# A nanobody against Bradyrhizobium Blr7684

The starting design is a 113-residue nanobody that sits against a helical surface of the Bradyrhizobium protein Blr7684. Nothing here is measured: structures and changes in binding alike are model predictions.

Target sequence: MSSVLRFQRPRKLKSGTSPSDQRLPDVLANVAALLSQVEALKIKTADDARQAIFLLELANTCIRLIVGQTNLDEEVRKALLAHSAMIDMRLGAARRDASILKS

Starting design: EVQLVESGGGVVQPGGSLRLSCVASRIVFILTTMAWYRQTPGNQRDWLATISIGGTPTYADSVKGRFTVSRDNAKNTVYLQMNSLRPEDTALYYCRDESLGYWGQGTLVTVSS

Predicted complex (target, then binder):
């Protein structure tokens, strides 16, 4: 069970921001949970590597959707792009593992 | 610009305790693996502890059982609780963003009578 998904939602206040801003903390928490799941994997088989690829691609997709939105702090956007580049490097490694390891 | 600011260093007696803090700004802290290192003059920086995105700590053998790393994502802060301090723990202590490679400026810990 992931406790990240139990965050209390602010449901009433701060309507002065765009809908995308209201979703940013939730999406970042989801990205963090995906990356934490990858960290917990001990890749021993090609199936493990494929699971890591799936989680990393999903995390990267979430980041790209956030970065593509307007009204994002420039320093946050730069940091997210840096994390996406690191995820791309991890994807390369996981794809190599998937091609080398046995299922 | 990215800033990692350590604090909590000082002079303490052998056997004493200190808690270091490192506050991060201009990073996406919740996505970042954080670590603590220390350095004595003339030596490379030694890894001490890492805390993962999911909050899982790992430790160097030299500090295991005496030091505890933790994080508070709401405050963009990583902590190092240091107990049972010894004179050989005297060093400049750095926090590091292990995901992206940024370093703090360090905080000095001196263990001396």
């Amino acid at each position: 069970m992931s406790s990240v998904l139990r965050f209390q939602r602010p449901r009433k206040l701060k309507s002065g921001t765009s809908p995308s801003d209201q979703r940013l903390p939730d999406v970042l928490a989801n990205v963090a949970a995906l990356l934490s799941q990858v960290e917990a994997l001990k890749i021993k088989t090609a199936d493990d590597a494929r699971q890591a690829i799936f989680l990393l691609e999903l995390a990267n997709t979430c980041i790209r959707l956030i970065v593509g939105q307007t009204n994002l702090d420039e320093e946050v956007r730069k940091a997210l792009l840096a994390h996406s580049a690191m995820i791309d490097m991890r994807l390369g490694a996981a794809r190599r593992d998937a091609s080398i390891l046995k299922s | 610009e990215v800033q990692l600011v350590e604090s909590g260093g000082g002079v303490v007696q052998p056997g004493g305790s200190l808690r270091l803090s490192c506050v991060a700004s201009r990073i996406v802290f919740i996505l970042t693996t954080m670590a603590w290192y220390r350095q004595t003059p003339g030596n490379q920086r030694d890894w001490l502890a890492t805390i993962s995105i999911g909050g899982t700590p790992t430790y160097a053998d030299s500090v295991k059982g005496r030091f505890t790393v933790s994080r508070d994502n709401a405050k963009n802060t990583v902590y190092l609780q240091m107990n049972s301090l010894r004179p050989e723990d005297t060093a400049l202590y750095y926090c590091r963003d292990e995901s992206l490679g940024y370093w703090g400026q360090g905080t000095l810990v001196t263990v001396s009578s």

Numbering is sequential along each chain and follows no antibody scheme. In the binder's CDR1, V28 rests on target L28 and L80, I30 on target A29 and A32, and L31 on target V31, A32 and H83. Binder T33 and the CDR2 residue S52 hydrogen-bond to target E39, as does the backbone of I53, whose side chain lies against target A32, L35 and E39. In CDR3, L100 meets target A82 and H83.

## The loops around target H83

Round 1 evaluates L31P, and the result is predicted to bind far more loosely than the starting design. Binder L31 covers target V31, A32 and H83, whereas the proline variant cannot be placed reliably. Proline is shorter and restricts the backbone, so it may cost both nonpolar contact and loop shape.

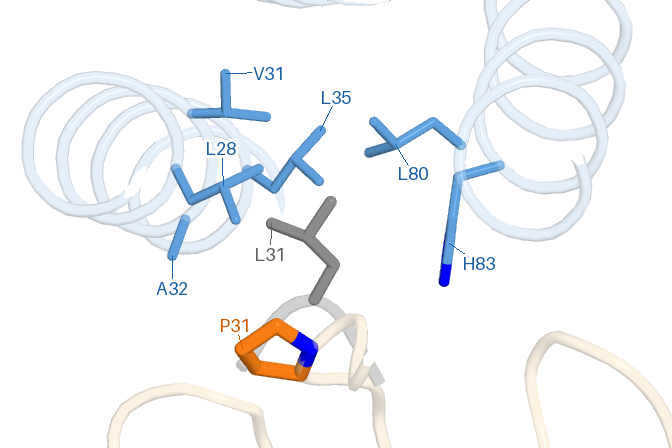
L31P laid onto the earlier pose near target V31, A32 and H83, with the old side chain gray, the new one orange and target residues blue. Dashes in these pictures mark polar contacts in a single prediction; a bond that most other predictions lack is treated as absent in the text.

Judged against the running best, G54R with L100W confers greatly diminished predicted binding in round 2. Binder G54 only grazes target S36 and E39, while L100 lies on target A82 and H83. With both enlarged, no dependable binding arrangement emerges. Crowding at either site could be responsible.

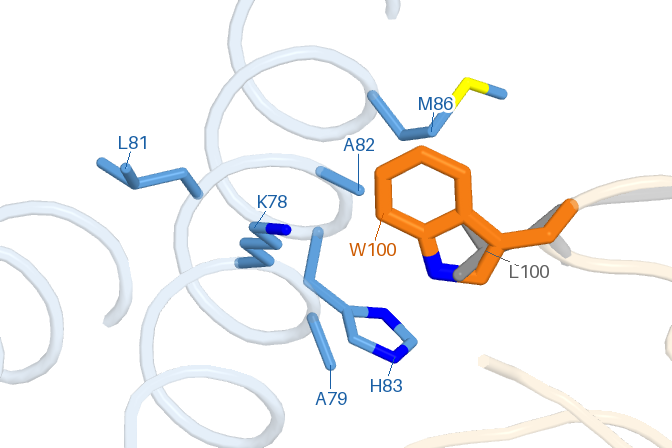
L100W laid onto the earlier pose beside target A79, A82, H83 and M86.

In round 3, T32S with Y102D is expected to raise affinity, and both carry forward. Binder T32 hardly reaches target H83, but the smaller serine hydrogen-bonds to it. Position 102 has no steady contact before or after. Elsewhere, binder R26 gains a salt bridge to target E75 and I27 settles on target P25 and L28, while V28 leaves target L28. CDR1 seems to reseat, though neither mutation can be credited alone.

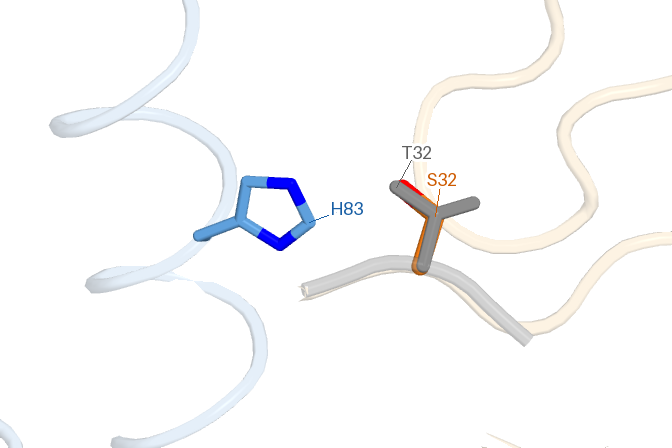
T32S beside target H83.

Round 4 tests V28P with S32T, giving a much looser binder in the model. Proline keeps the valine's contacts with target A79 and L80, but threonine gives up the hydrogen bond to target H83. The contacts just gained by binder R26 and I27 disappear, although L100 picks up target A79. Either mutation may disturb the seating of CDR1.

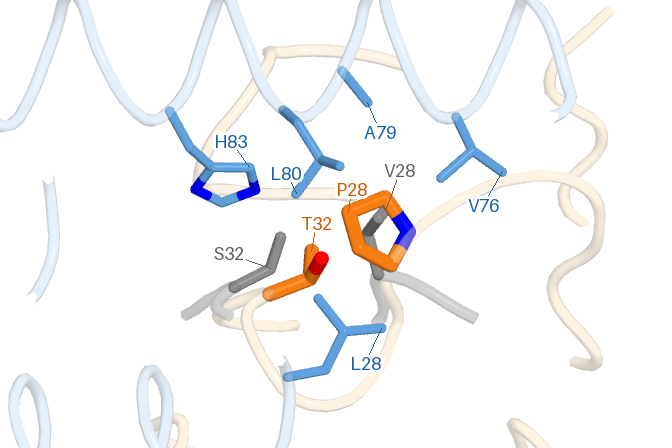
V28P and S32T near target A79, L80 and H83.

Against the running best, L100W alone confers sharply diminished computed binding in round 5. The binder's leucine lies against target H83, and with tryptophan the placement becomes uncertain. The large indole ring probably does not fit against this helix, which could also account for round 2.

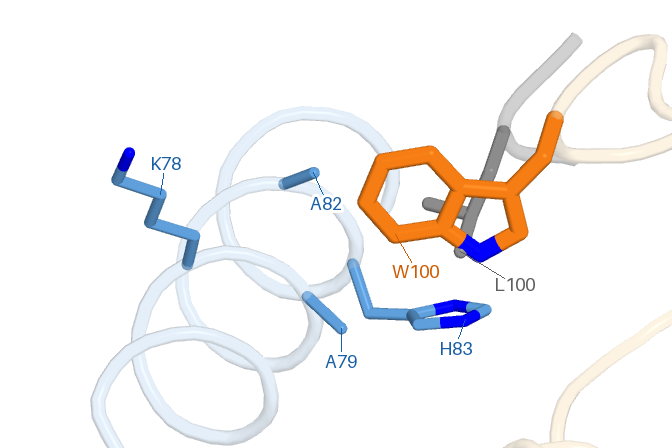
L100W near target K78, A79, A82 and H83.

## CDR1 and CDR2 along the helix bearing target A32

V28T with I53L is expected to raise affinity in round 6, and both join the running best. Binder T28, similar in shape to valine, stays on target A79 and L80. L53 keeps target A32 and L35 but loses the isoleucine's contact and backbone hydrogen bond with target E39. Binder L100 gains target A79, I30 leaves target A29, and S32 loses its bond to target H83. These contacts do not readily explain the gain.

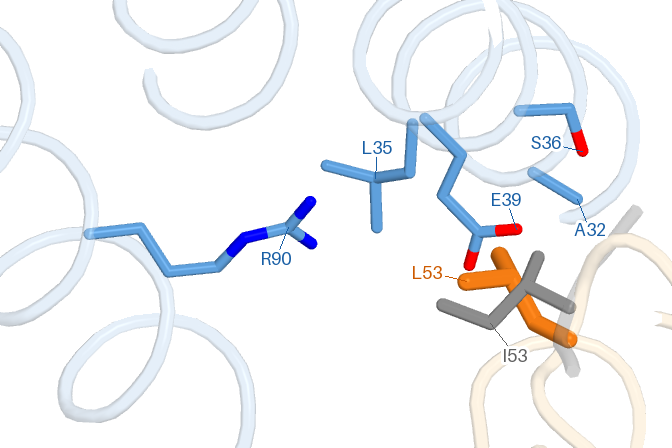
I53L near target A32, L35 and E39.

Round 7 evaluates L31P with L53N, and the predicted binding is far looser. Before mutation, binder L31 nestles among target L28, V31, A32 and H83, and L53 covers target A32 and L35. Afterward the model finds no convincing fit. Proline was already costly alone, so the effect of the polar asparagine is unresolved.

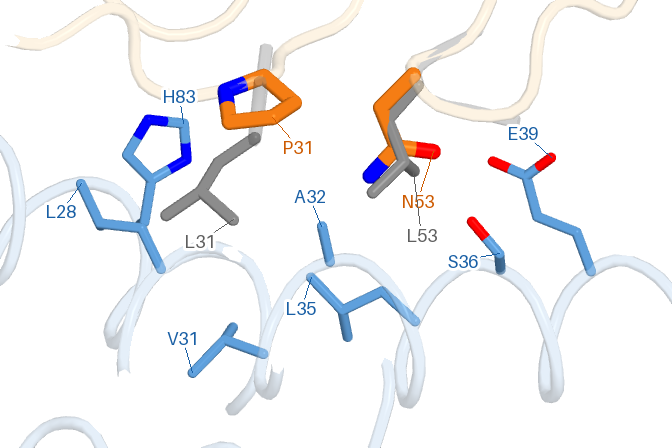
L31P and L53N laid onto the earlier pose near target V31, A32, L35 and H83.

Compared with the running best, I30N with S32G confers much weaker modelled binding in round 8. Binder I30 lies on target L28 and A32, and S32 brushes target H83; the variant has no trustworthy placement. An amide may suit that nonpolar patch poorly, and glycine may loosen the loop.

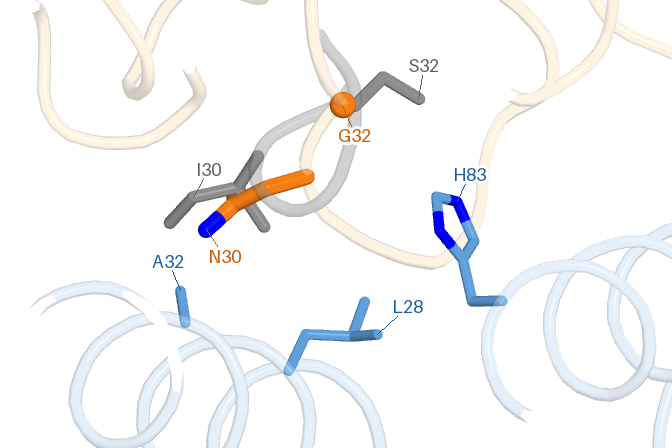
I30N and S32G laid onto the earlier pose near target L28, A32 and H83.

In round 9, L31Y is expected to lower affinity greatly. The leucine's seat among target L28, V31, A32 and H83 gives way to an uncertain arrangement. Tyrosine's ring and hydroxyl are plausibly too bulky and polar for this space between helices.

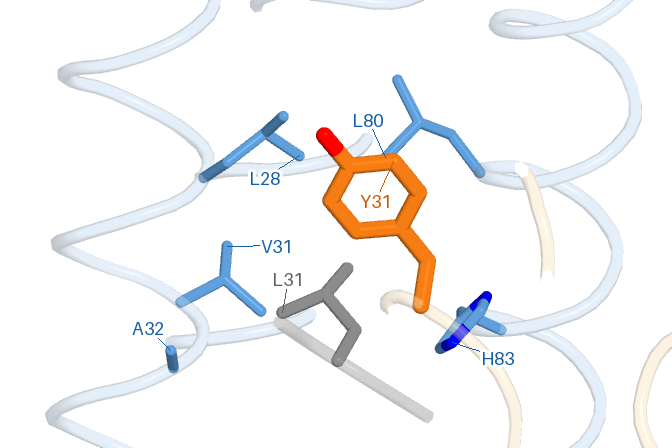
L31Y among target L28, V31, A32, L80 and H83.

## The helix bearing target E75 and A79

Round 10 pairs R26W with L100W, and the resulting design is computed to bind far more loosely. Binder R26 now only skims target E75 and A79, while L100 rests on target A79 and H83. The variant cannot be positioned with confidence. L100W could explain this alone, leaving little to conclude about position 26.

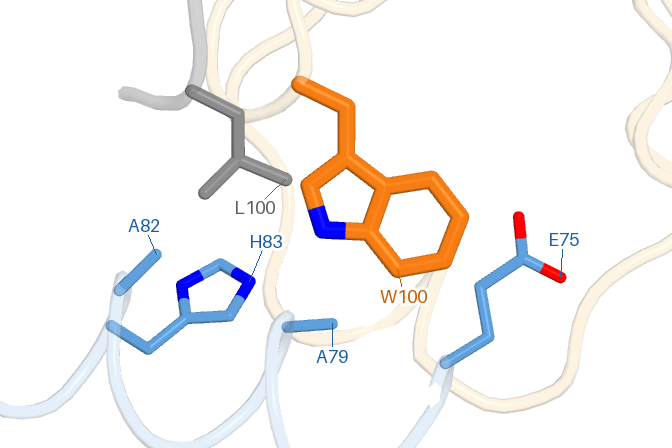
L100W near target E75, A79, A82 and H83.

## The surfaces around target E39 and H83

Judged against the running best, L31V with G54M confers greatly reduced predicted binding in round 11. Binder L31 reaches between the helices and the G54 backbone hydrogen-bonds to target E39, but the variant's contacts cannot be assigned. Valine may be too short, and methionine may disfavor a backbone shape that glycine allows.

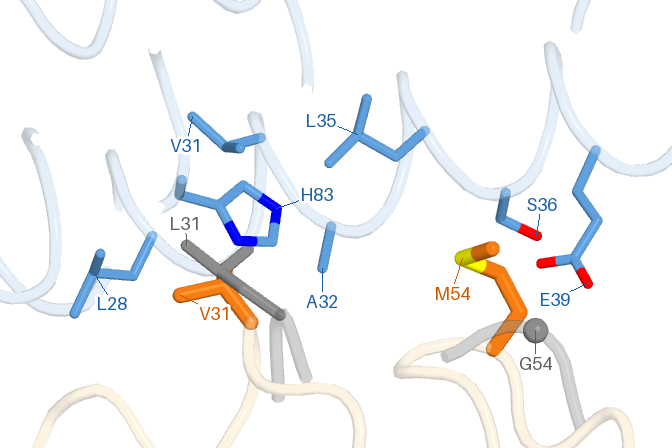
L31V and G54M near target V31, A32, E39 and H83.

L31R with S52T is expected to lower affinity steeply in round 12. Binder L31 has largely nonpolar neighbors and S52 hydrogen-bonds to target E39; no reliable complex is found once they change. Burying arginine's charge is a likely penalty. Threonine keeps a hydroxyl, but its own effect is not isolated.

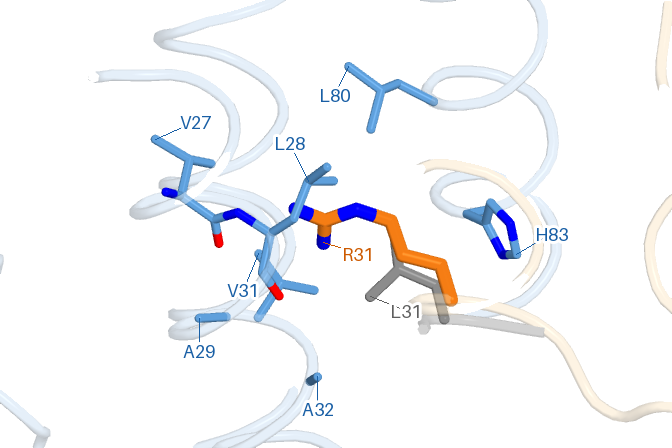
L31R laid onto the earlier pose among target L28, V31, A32 and H83.

Round 13 evaluates T56Y, and the result is a tighter predicted binder that becomes the running best. Binder T56 makes only glancing contact with target E39, and the tyrosine has no steady target partner. The gain belongs to this mutation, but the contacts do not explain it.

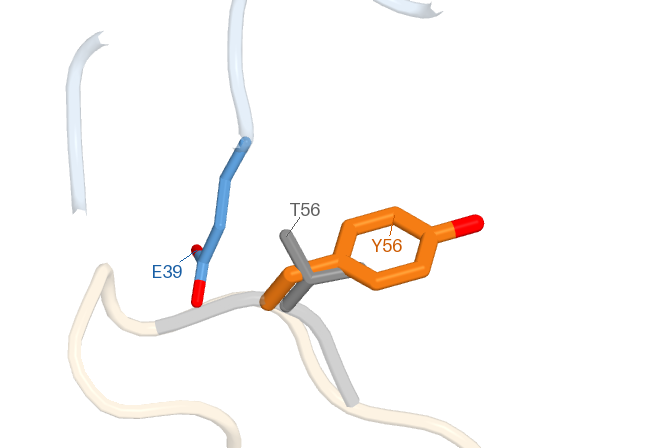
T56Y with target E39.

Against this new running best, S99Y confers diminished modelled binding in round 14. Binder S99 touches target M86. Tyrosine keeps that contact and adds target H83, while binder Y56 comes to rest on target E39. More contact is not rewarded here, perhaps because the ring is awkward to accommodate beside the helix.

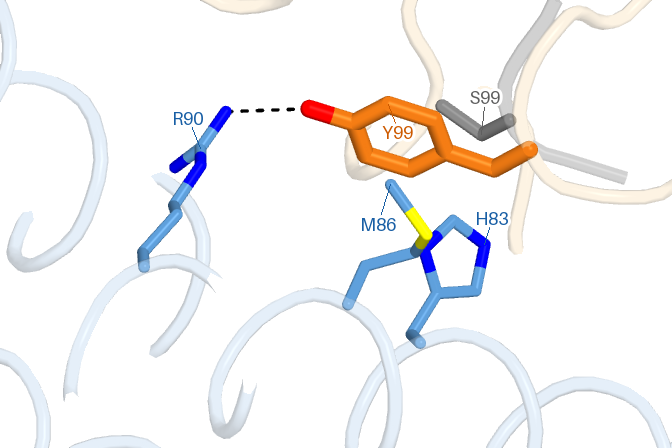
S99Y near target H83, M86 and R90.

In round 15, L31I with S52Y is expected to lower affinity substantially. Isoleucine keeps the leucine's partners and adds a backbone hydrogen bond to target H83, but Y52 loses the serine's bond to target E39. Binder L53 gains a backbone bond to E39 while leaving target A32; T28 loses target A79 and S99 loses target M86. The bulky tyrosine may shift the interface, though isoleucine could contribute.

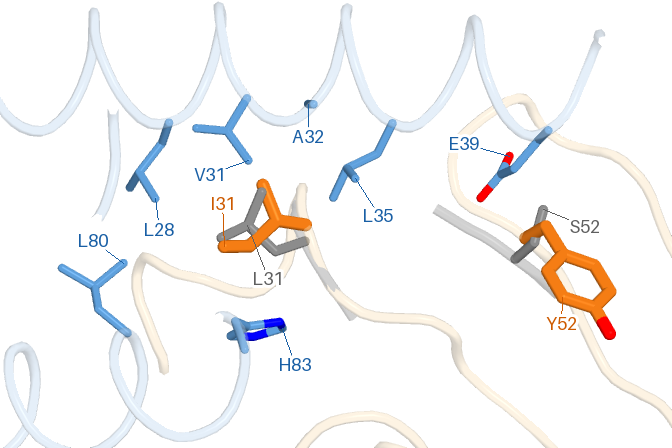
L31I and S52Y near target V31, A32, E39 and H83.

Round 16 tests I30M with L53E, yielding a far looser binder by prediction. Methionine preserves the contacts with target L28 and A32. Binder L53, by now against target A32, L35 and E39, becomes a glutamate that keeps L35 and forms a salt bridge with target R90, but sits close to the negative E39. Binder G54 also loses its bond to E39. Charge repulsion plausibly outweighs the new bridge.

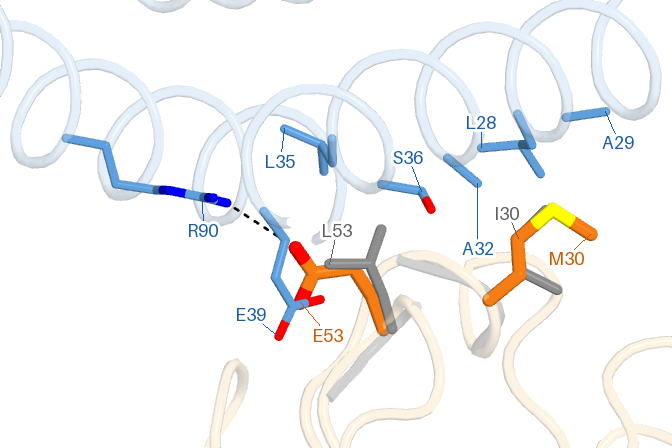
L53E and I30M near target L28, A32, L35, E39 and R90.

Relative to the running best, L31F with S52V confers much poorer computed binding in round 17. The variant has no well-defined position on the target. Phenylalanine may overfill the leucine's site by target V31 and H83, and valine lacks the hydroxyl that binder S52 offers target E39.

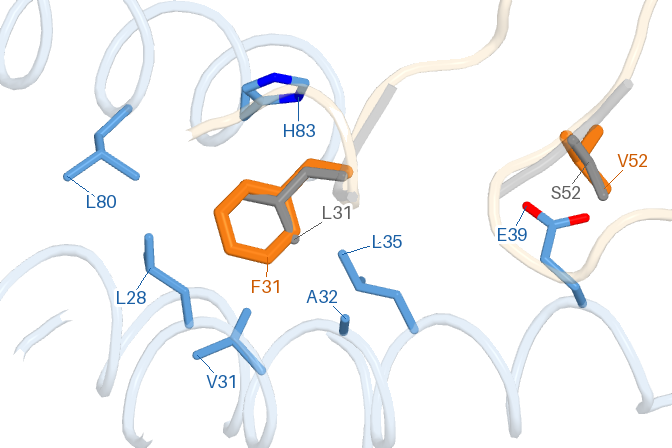
L31F and S52V near target V31, A32, E39 and H83.

## Target L28 and the neighboring helical faces

I27V with L100G is expected to lower affinity greatly in round 18. Binder I27 spans target L24, L28 and V76, and the shorter valine no longer reaches L24. Glycine gives up the hold of binder L100 on target A79 and H83. Both mutations remove nonpolar contact, which probably underlies the loss.

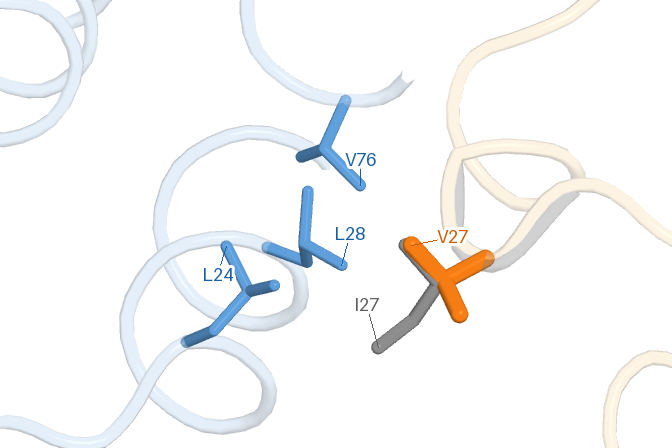
I27V near target L24, L28 and V76.

Round 19 evaluates L31F with G54Y, and the design is predicted to bind far more loosely. In the running best, binder L31 sits between the helices and the G54 backbone bonds to target E39. With aromatic rings at both positions, the model cannot settle on a placement, possibly because one or both lack room.

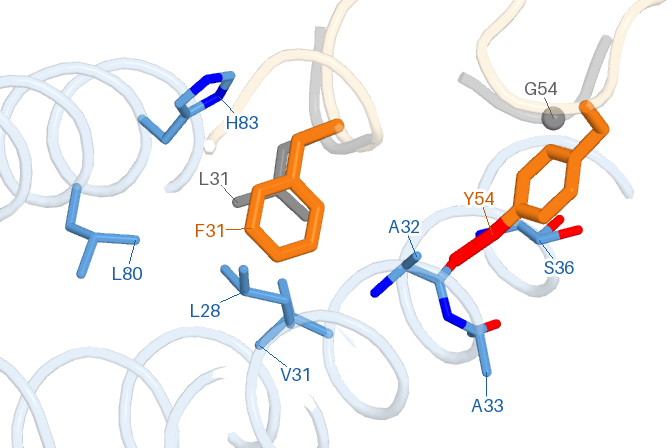
L31F and G54Y near target L28, V31, A32, S36 and H83.

## The whole interface

The overall best is the round 13 design, which carries V28T, T32S, I53L, T56Y and Y102D. It is predicted to bind far better than the start, and its interface is modelled with confidence.

Final design: EVQLVESGGGVVQPGGSLRLSCVASRITFILSTMAWYRQTPGNQRDWLATISLGGYPTYADSVKGRFTVSRDNAKNTVYLQMNSLRPEDTALYYCRDESLGDWGQGTLVTVSS

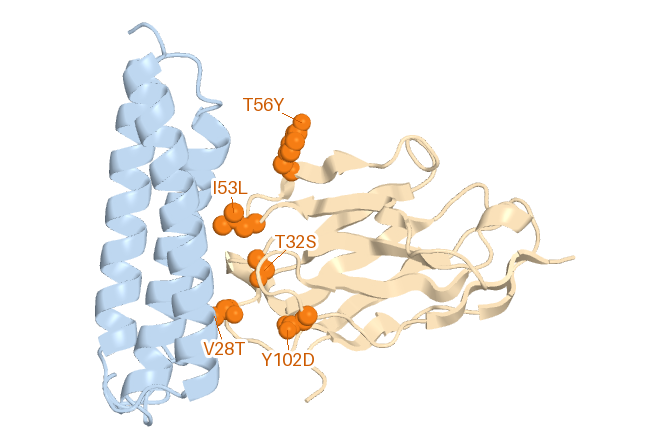
The final complex, with the target pale blue, the binder pale orange and side chains that differ from the start as orange spheres.

The predictions favor medium-sized aliphatic side chains across the target's helices. Binder L31 is central, among target L28, V31, A32 and H83. Every variant that replaces it fares far worse, although only proline and tyrosine are tested alone. Around it, binder I27 covers target L24, L28 and V76, I30 covers target L28 and A32, L53 covers target A32 and L35, and L100 covers target A79 and H83. A compact threonine or valine at binder position 28 fits against target A79 and L80.

The polar anchor is target E39, where the favored design presents the S52 hydroxyl and the G54 backbone. Serine is also preferred to tyrosine at binder position 99, beside target M86. Binder Y56 is favored without a steady contact, while S32 and D102 are supported only as a pair.

The predictions argue against proline or tyrosine at binder position 31 and tryptophan at 100. With less certainty, since the mutations come in pairs, they also discourage bulk at 52 or 54, a negative charge near target E39, and shortening the nonpolar contact residues or swapping them for asparagine.